Student: The target is the ribonuclease P protein component from Eubacteriales.

Target sequence: MTKFNSVKKNNDFKIIYKNGKVKANNLLVMYVINKENISLDDKDNIMYPLIKDKNNREKNRIGISASKKVGNSVVRHRVTRLLRECFRLNEKKFKYKADIVVVAKKEIYGKEYKEVLSAFLNLCKRHELI

Starting binder: DEEIDDLVIDGQPQVLASSAETAKKYLDRLRAAGYELKQIRPGRVDVRKDGKEIMLVSLESDNPDLSKLIN

Predicted structure:
Amino acid sequence: MTKFNSVKKNNDFKIIYKNGKVKANNLLVMYVINKENISLDDKDNIMYPLIKDKNNREKNRIGISASKKVGNSVVRHRVTRLLRECFRLNEKKFKYKADIVVVAKKEIYGKEYKEVLSAFLNLCKRHELI
Amino acid sequence: DEEIDDLVIDGQPQVLASSAETAKKYLDRLRAAGYELKQIRPGRVDVRKDGKEIMLVSLESDNPDLSKLIN
Repeated sequence: MTKFNSVKKNNDFKIIYKNGKVKANNLLVMYVINKENISLDDKDNIMYPLIKDKNNREKNRIGISASKKVGNSVVRHRVTRLLRECFRLNEKKFKYKADIVVVAKKEIYGKEYKEVLSAFLNLCKRHELI
Repeated sequence: DEEIDDLVIDGQPQVLASSAETAKKYLDRLRAAGYELKQIRPGRVDVRKDGKEIMLVSLESDNPDLSKLIN
């Protein structure tokens, strides 16, 4: 029953962080591409791969990056799970279809779900996703 | 409290600056150190050395003048 869509391809990650709007707070960095702004008729657009597959075009997707600066593999896995949960429970509120990349900053170490959720929603609001 | 975040995304180093002035100063130091800079889009500068990708320098999108980070 855990349904959410992730950014899986390396090239899609690169498209999102190279071309998306970026905002940050003390715990997270968020890159956002509004997929509704990408024309299906412009196959030369560097963002076209994000919408070329109909399923990807019609769904919100999240990519999560938690480097070794955040902690060991156990810590990074926990951070990834917390961010997936933030996305899963709140992406239905998104005002547009988006691909997002979320980068955990080292300050996220030891934070509880409530704090991570607050930081995630702060950036969603700043990106006008909610 | 510095206006720069050092990030790693998918194993690739990245720098995020919170103001255009800080981004320009950072990029000027990289250019003086011999790195090759190319602004690939507003708020995004690709940094290379000897033809190899080194890092991406980004400016937070809330800034009003994203297009002129390098000359």

Tutor: All structures and outcomes here are predictions rather than measurements, so real binding may differ.

Student: The first step is Glu60→Ala, in a binder loop where the glutamate forms a salt bridge with target Arg126. What happens?

Tutor: Predicted affinity is much lower, so the starting design stays as the parent, the best so far. Alanine only grazes target Val22, and binder Ser61 loses its hold on target Lys21 and Val22. The glutamate may help position this whole loop.

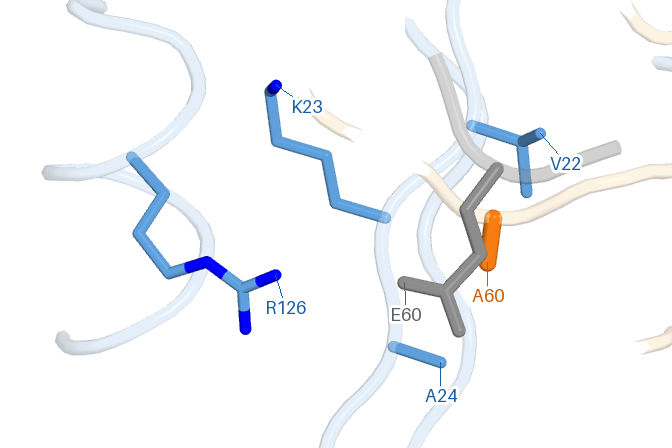
Glu60→Ala near target Val22 and Arg126, with the old side chain gray, the new one orange and target residues blue. Only one of the repeated predictions is pictured each time, with dashes for its possible hydrogen bonds; some don't hold up in repeat predictions, and the text doesn't count them.

Student: What about Arg44→Val + Asp62→Trp? Arg44, on strand 4, hydrogen-bonds to the target backbone at Tyr17, Lys18 and Gly20, while loop residue Asp62 pairs with target Lys23 and Arg126.

Tutor: This is computed to be strongly unfavorable, and the binder cannot be placed reliably. Hydrophobic side chains probably cannot replace those polar interactions, though the blame cannot be divided between the edits.

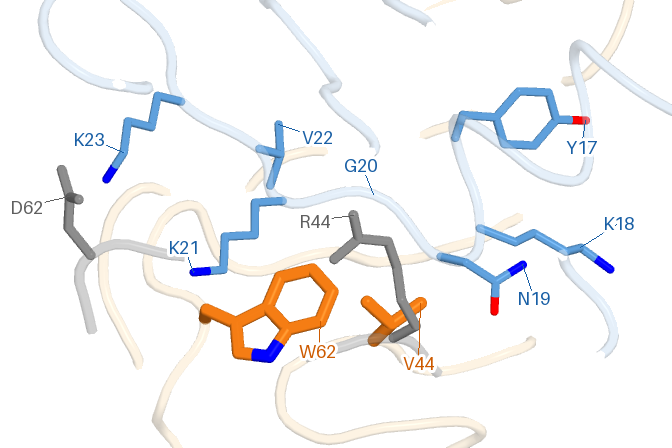
Arg44→Val + Asp62→Trp beside the target stretch from Tyr17 to Lys23.

Student: On binder strand 5, Leu56 rests against Tyr17 and Lys18 of a target helix. How does Leu56→Phe fare?

Tutor: It has lower predicted affinity than the parent. Phenylalanine touches the same residues, so the contacts don't explain the drop. Perhaps the rigid ring fits less comfortably.

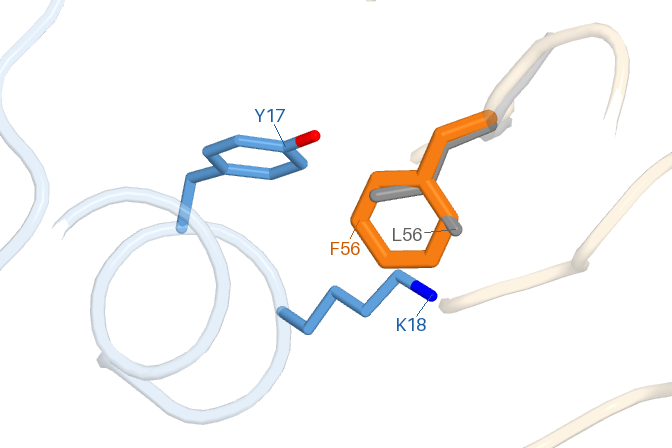
Leu56→Phe with target Tyr17 and Lys18.

Student: And Leu56→Ala + Glu60→Gly, changing that same leucine and the partner of target Arg126?

Tutor: Predicted affinity is far lower, with no dependable binding arrangement. Alanine offers the helix less surface, and glycine removes a charge and may loosen the loop. Either could contribute.

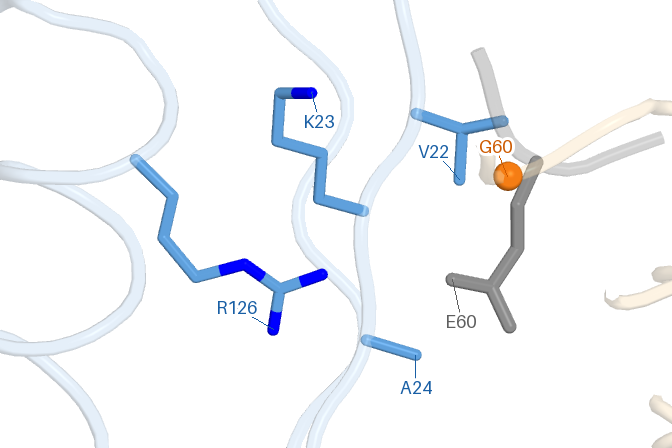
The Glu60→Gly edit near target Val22, Lys23, Ala24 and Arg126.

Student: Binder Gln14, on strand 2, lies against target Tyr17. What does Gln14→Asn do?

Tutor: The edit is computed to be favorable, and this design becomes the parent. The shorter amide still meets Tyr17, and binder Asp10 now touches target Phe13, although binder Glu60 loses its salt bridge. The smaller side chain may let the neighboring loop settle against the target helix.

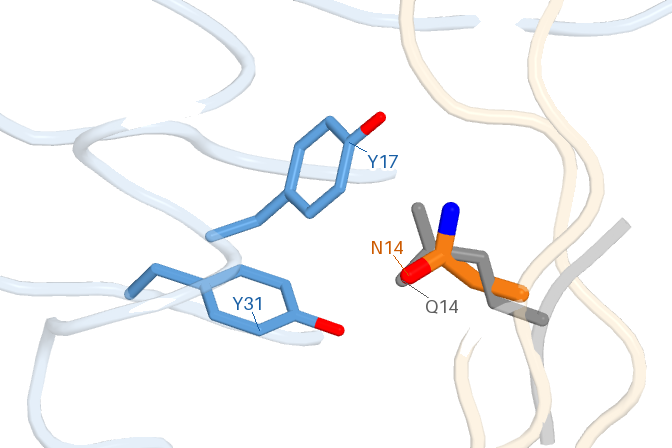
Gln14→Asn with target Tyr17 and Tyr31.

Student: Arg44→Glu reverses the charge of the residue that bonds to the target backbone around Tyr17. What follows?

Tutor: Much lower predicted affinity, and an uncertain placement. Arginine can donate hydrogen bonds to the carbonyl oxygens exposed at a helix end. Glutamate cannot, and would probably be repelled by them.

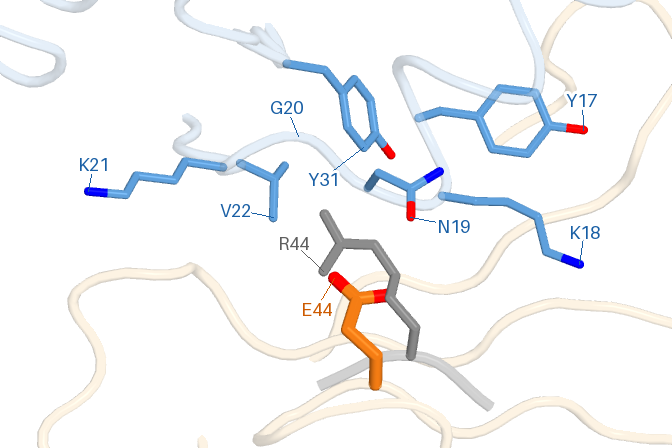
Arg44→Glu near target Tyr17, Lys18, Asn19 and Gly20.

Student: Binder loop residue Ser61 touches target Lys21 and hydrogen-bonds to the backbone of target Val22, using its side chain and its own backbone. What about Ser61→Pro?

Tutor: That is computed to be unfavorable. Proline makes no lasting target contact, and binder Asp62 loses target Arg126, among other shifts. Proline has neither a hydroxyl nor a backbone NH, which likely prevents the same pairing with the target strand.

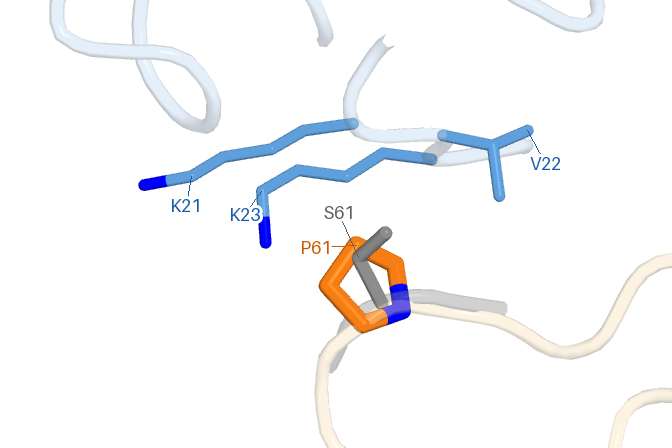
Ser61→Pro beside target Lys21, Val22 and Lys23.

Student: Next is Val8→Ala + Arg41→Gln. On strand 1, Val8 makes a backbone hydrogen bond to target Ser65 and touches target Ser67. On strand 3, Arg41 leans on and hydrogen-bonds to target Asn19.

Tutor: Together they give far lower predicted affinity. Alanine keeps the backbone bond but loses Ser67, glutamine only brushes target Lys18 and Asn19, and binder Asn14 leaves target Tyr17. Shorter reach at either position could be responsible.

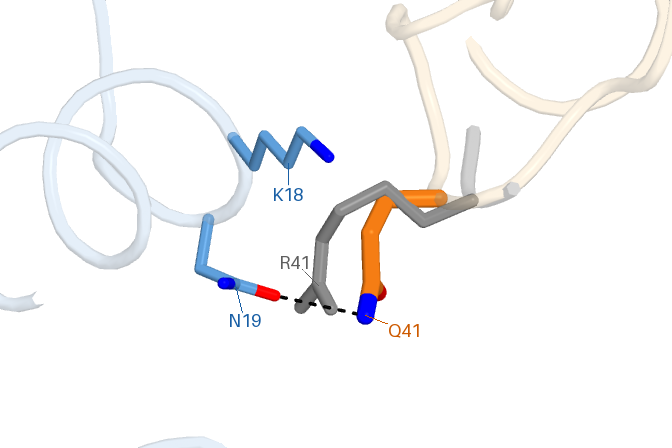
The Arg41→Gln edit with target Lys18 and Asn19.

Student: How about Leu16→Thr + Leu56→Ala? Leu16, on strand 2, sits against target Val22 and Val29, and Leu56 against target Tyr17 and Lys18.

Tutor: The pair is computed to be highly unfavorable, and no trustworthy complex emerges. Shrinking both leucines probably strips hydrophobic cover from the target's sheet and helix, but their separate costs are unknown.

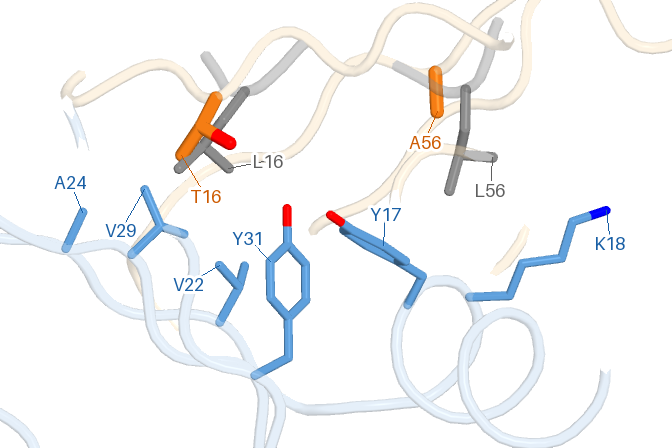
Leu16→Thr + Leu56→Ala among target Tyr17, Lys18, Val22 and Val29.

Student: What comes of Asp10→Glu + Arg41→His? Binder Asp10 touches target Phe13 from a loop, and Arg41 bonds to target Asn19.

Tutor: Predicted affinity is higher, so both edits join Asn14 in the parent. Glutamate keeps the Phe13 contact, and histidine still leans on and hydrogen-bonds to Asn19. Binder Glu60 regains target Arg126, while binder Arg44 loses its bond to the target's Lys18 backbone. Glutamate's extra methylene may suit the aromatic ring, but this step alone cannot assign credit.

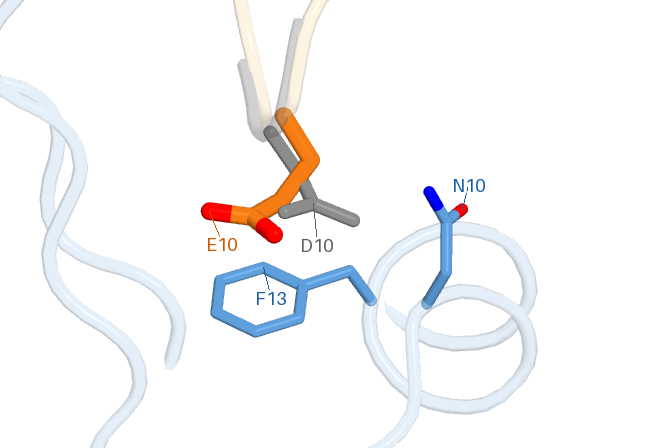
The Asp10→Glu edit with target Asn10 and Phe13.

Student: Then Ile9→Met + Glu10→Phe? Ile9, on strand 1, nestles among target Tyr17, Tyr31 and Val103, and Glu10 lies on target Phe13.

Tutor: This step is computed to be very unfavorable. Methionine keeps the same partners, and phenylalanine reaches target Asn10, Phe13 and Tyr17. However, binder Asn14 loses Tyr17 and binder Glu60 loses its salt bridge. The new shapes may shift the binder, so extra local contact need not improve the overall fit.

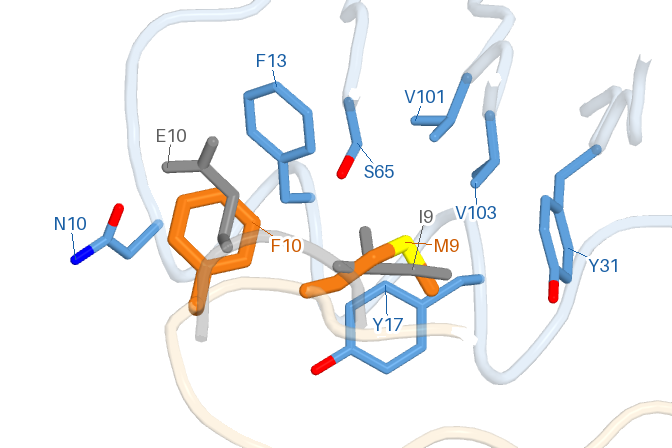
Ile9→Met + Glu10→Phe among target Phe13, Tyr17, Tyr31 and Val103.

Student: Glu10→Asn + Leu56→Arg changes the residue on target Phe13 and the leucine on target Tyr17 and Lys18. What is expected?

Tutor: Far lower predicted affinity. The new asparagine keeps Phe13 and hydrogen-bonds to the target's Asn10. The arginine bonds to the Lys18 backbone, but gives up Tyr17 and brings its positive charge close to that lysine's. Binder Asn14, Ile40 and His41 also lose packing. Repulsion is a plausible cause, though neither edit is isolated.

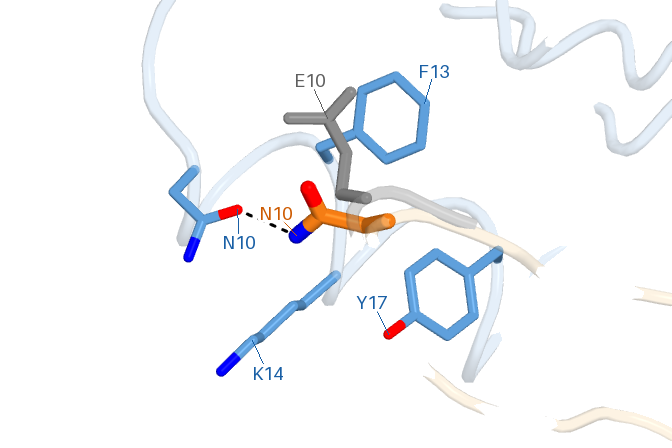
The Glu10→Asn edit near target Asn10, Phe13, Lys14 and Tyr17.

Student: And Arg44→Glu + Glu60→Gln? In this parent, Arg44 bonds to the target backbone at Tyr17 and Gly20, and Glu60 pairs with target Arg126.

Tutor: The combination is computed to be strongly unfavorable, leaving the binder's position unresolved. Arg44→Glu did that by itself in an earlier parent, so it may suffice here. Little can be concluded about glutamine.

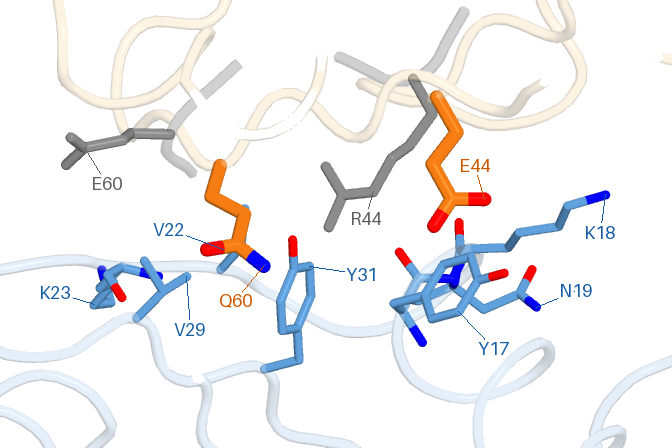
Arg44→Glu + Glu60→Gln, laid onto the earlier design's pose, near target Tyr17, Lys18, Val22 and Lys23.

Student: What does Arg44→Val do alone, at that same contact with the target backbone?

Tutor: Predicted affinity is much lower, again without a reliable placement. Valine brings no negative charge, so simply losing arginine's reach and hydrogen bonds appears costly.

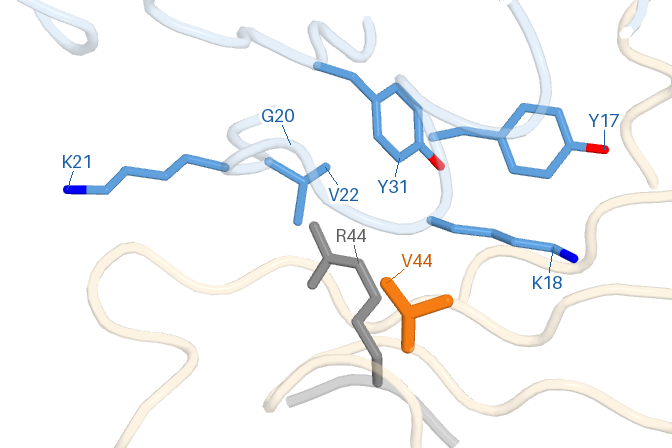
Arg44→Val with target Tyr17, Lys18 and Gly20.

Student: How does Glu10→Thr + Glu60→Lys fare, replacing the glutamates that meet target Phe13 and Arg126?

Tutor: It is computed to be unfavorable by a wide margin. Threonine stays on Phe13, but lysine forms no salt bridge and only skims target Val22. Binder Glu2 also ends up near the like-charged target Glu107. Lysine seems a poor partner for Arg126, although threonine may share the blame.

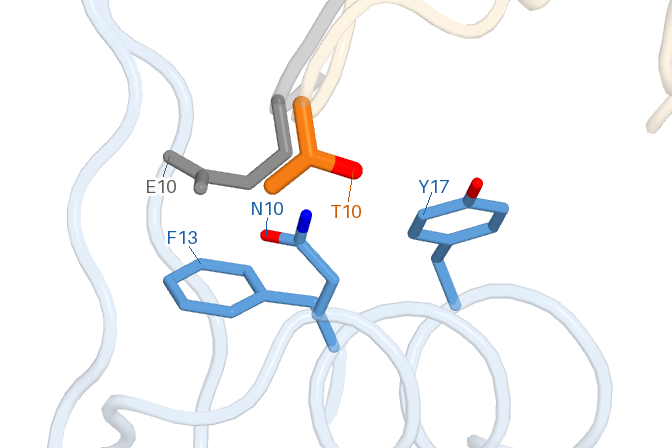
The Glu10→Thr edit near target Asn10, Phe13 and Tyr17.

Student: Binder Leu59, on strand 5, has only a glancing contact with target Val22. What about Leu59→Lys?

Tutor: Predicted affinity comes out far lower. Lysine hardly meets target Val22 and Ala24, yet binder Asp62 loses its salt bridges to target Lys23 and Arg126. The leucine may support the following loop, or the added positive charge may disturb it beside this basic patch.

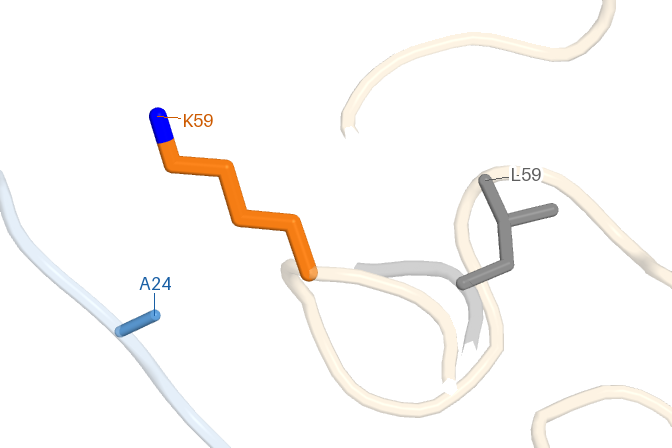
Leu59→Lys near target Ala24, with the old binder laid onto the new pose.

Student: Glu10→Asp shortens the residue on target Phe13 while keeping binder His41. What happens?

Tutor: The reversal is computed to be unfavorable. Aspartate hydrogen-bonds to target Asn10 but no longer lies against Phe13. This isolates a benefit of glutamate when His41 is present, probably from its length, since the charge is unchanged.

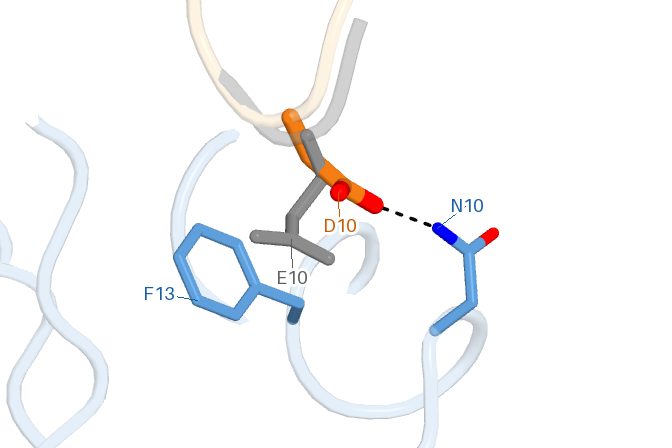
Glu10→Asp with target Asn10 and Phe13.

Student: And Arg44→Thr, putting a small polar residue where arginine lies along target Lys18 and bonds to the nearby backbone?

Tutor: Against the parent, predicted affinity is much lower. Threonine scarcely reaches Lys18, and binder His41 loses its hydrogen bond to target Asn19. A hydroxyl on so short a side chain apparently cannot span the gap.

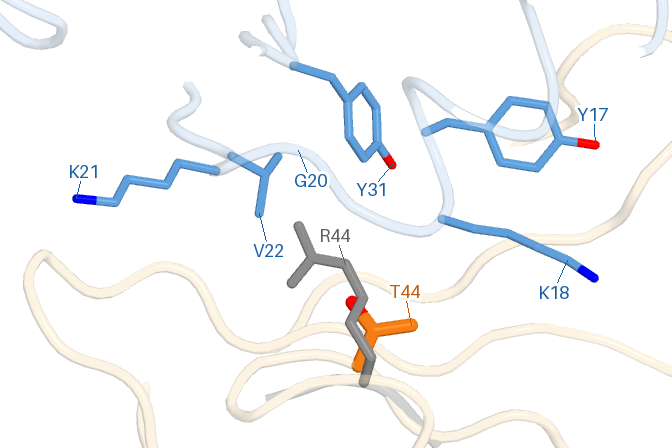
Arg44→Thr with target Tyr17, Lys18 and Gly20.

Student: Which design is best overall?

Tutor: The one carrying Asp10→Glu + Gln14→Asn + Arg41→His. Its predicted affinity is higher than the starting design's, and its interface is modelled with confidence.

Final binder: DEEIDDLVIEGQPNVLASSAETAKKYLDRLRAAGYELKQIHPGRVDVRKDGKEIMLVSLESDNPDLSKLIN

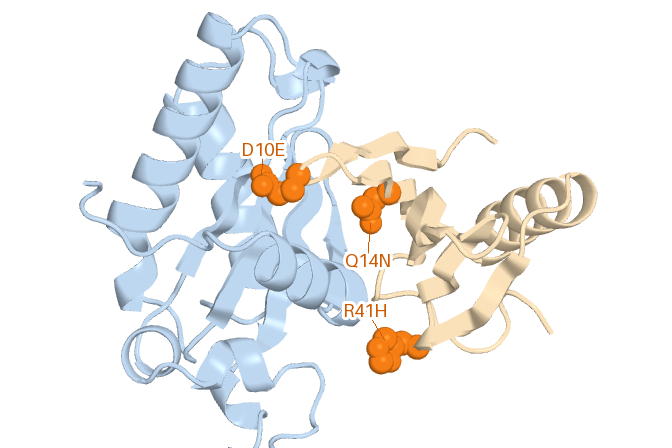
The whole final complex, with the target pale blue, the binder pale orange and the changed side chains Glu10, Asn14 and His41 as orange spheres.

Student: So what does this target want from a binder?

Tutor: The predictions most consistently favor arginine at binder position 44, a long hydrogen-bond donor that reaches the target backbone at Tyr17 and Gly20. Along the same target helix, they favor binder Glu10 on Phe13, the compact Asn14 on Tyr17, and Leu56 on Tyr17 and Lys18. At binder position 41, either histidine or arginine can bond to target Asn19.

They also favor an acidic binder loop, with Glu60 and Asp62 facing the target's Lys23 and Arg126 patch, Ser61 paired with target Val22, and Leu59 kept just ahead of it. The best model retains binder Ile9 and Leu16 on the target's hydrophobic sheet and Val8 beside target Ser65, though these change only in paired edits. Its salt bridges from binder Asp5 and Glu53 to target lysines remain untested.

In the binder, the predictions argue against short or acidic residues at 44, alanine at 60, proline at 61, phenylalanine at 56 and lysine at 59. Paired edits also suggest avoiding smaller residues at 16 and 56, and positive charge at 56 or 60, where the target is already basic.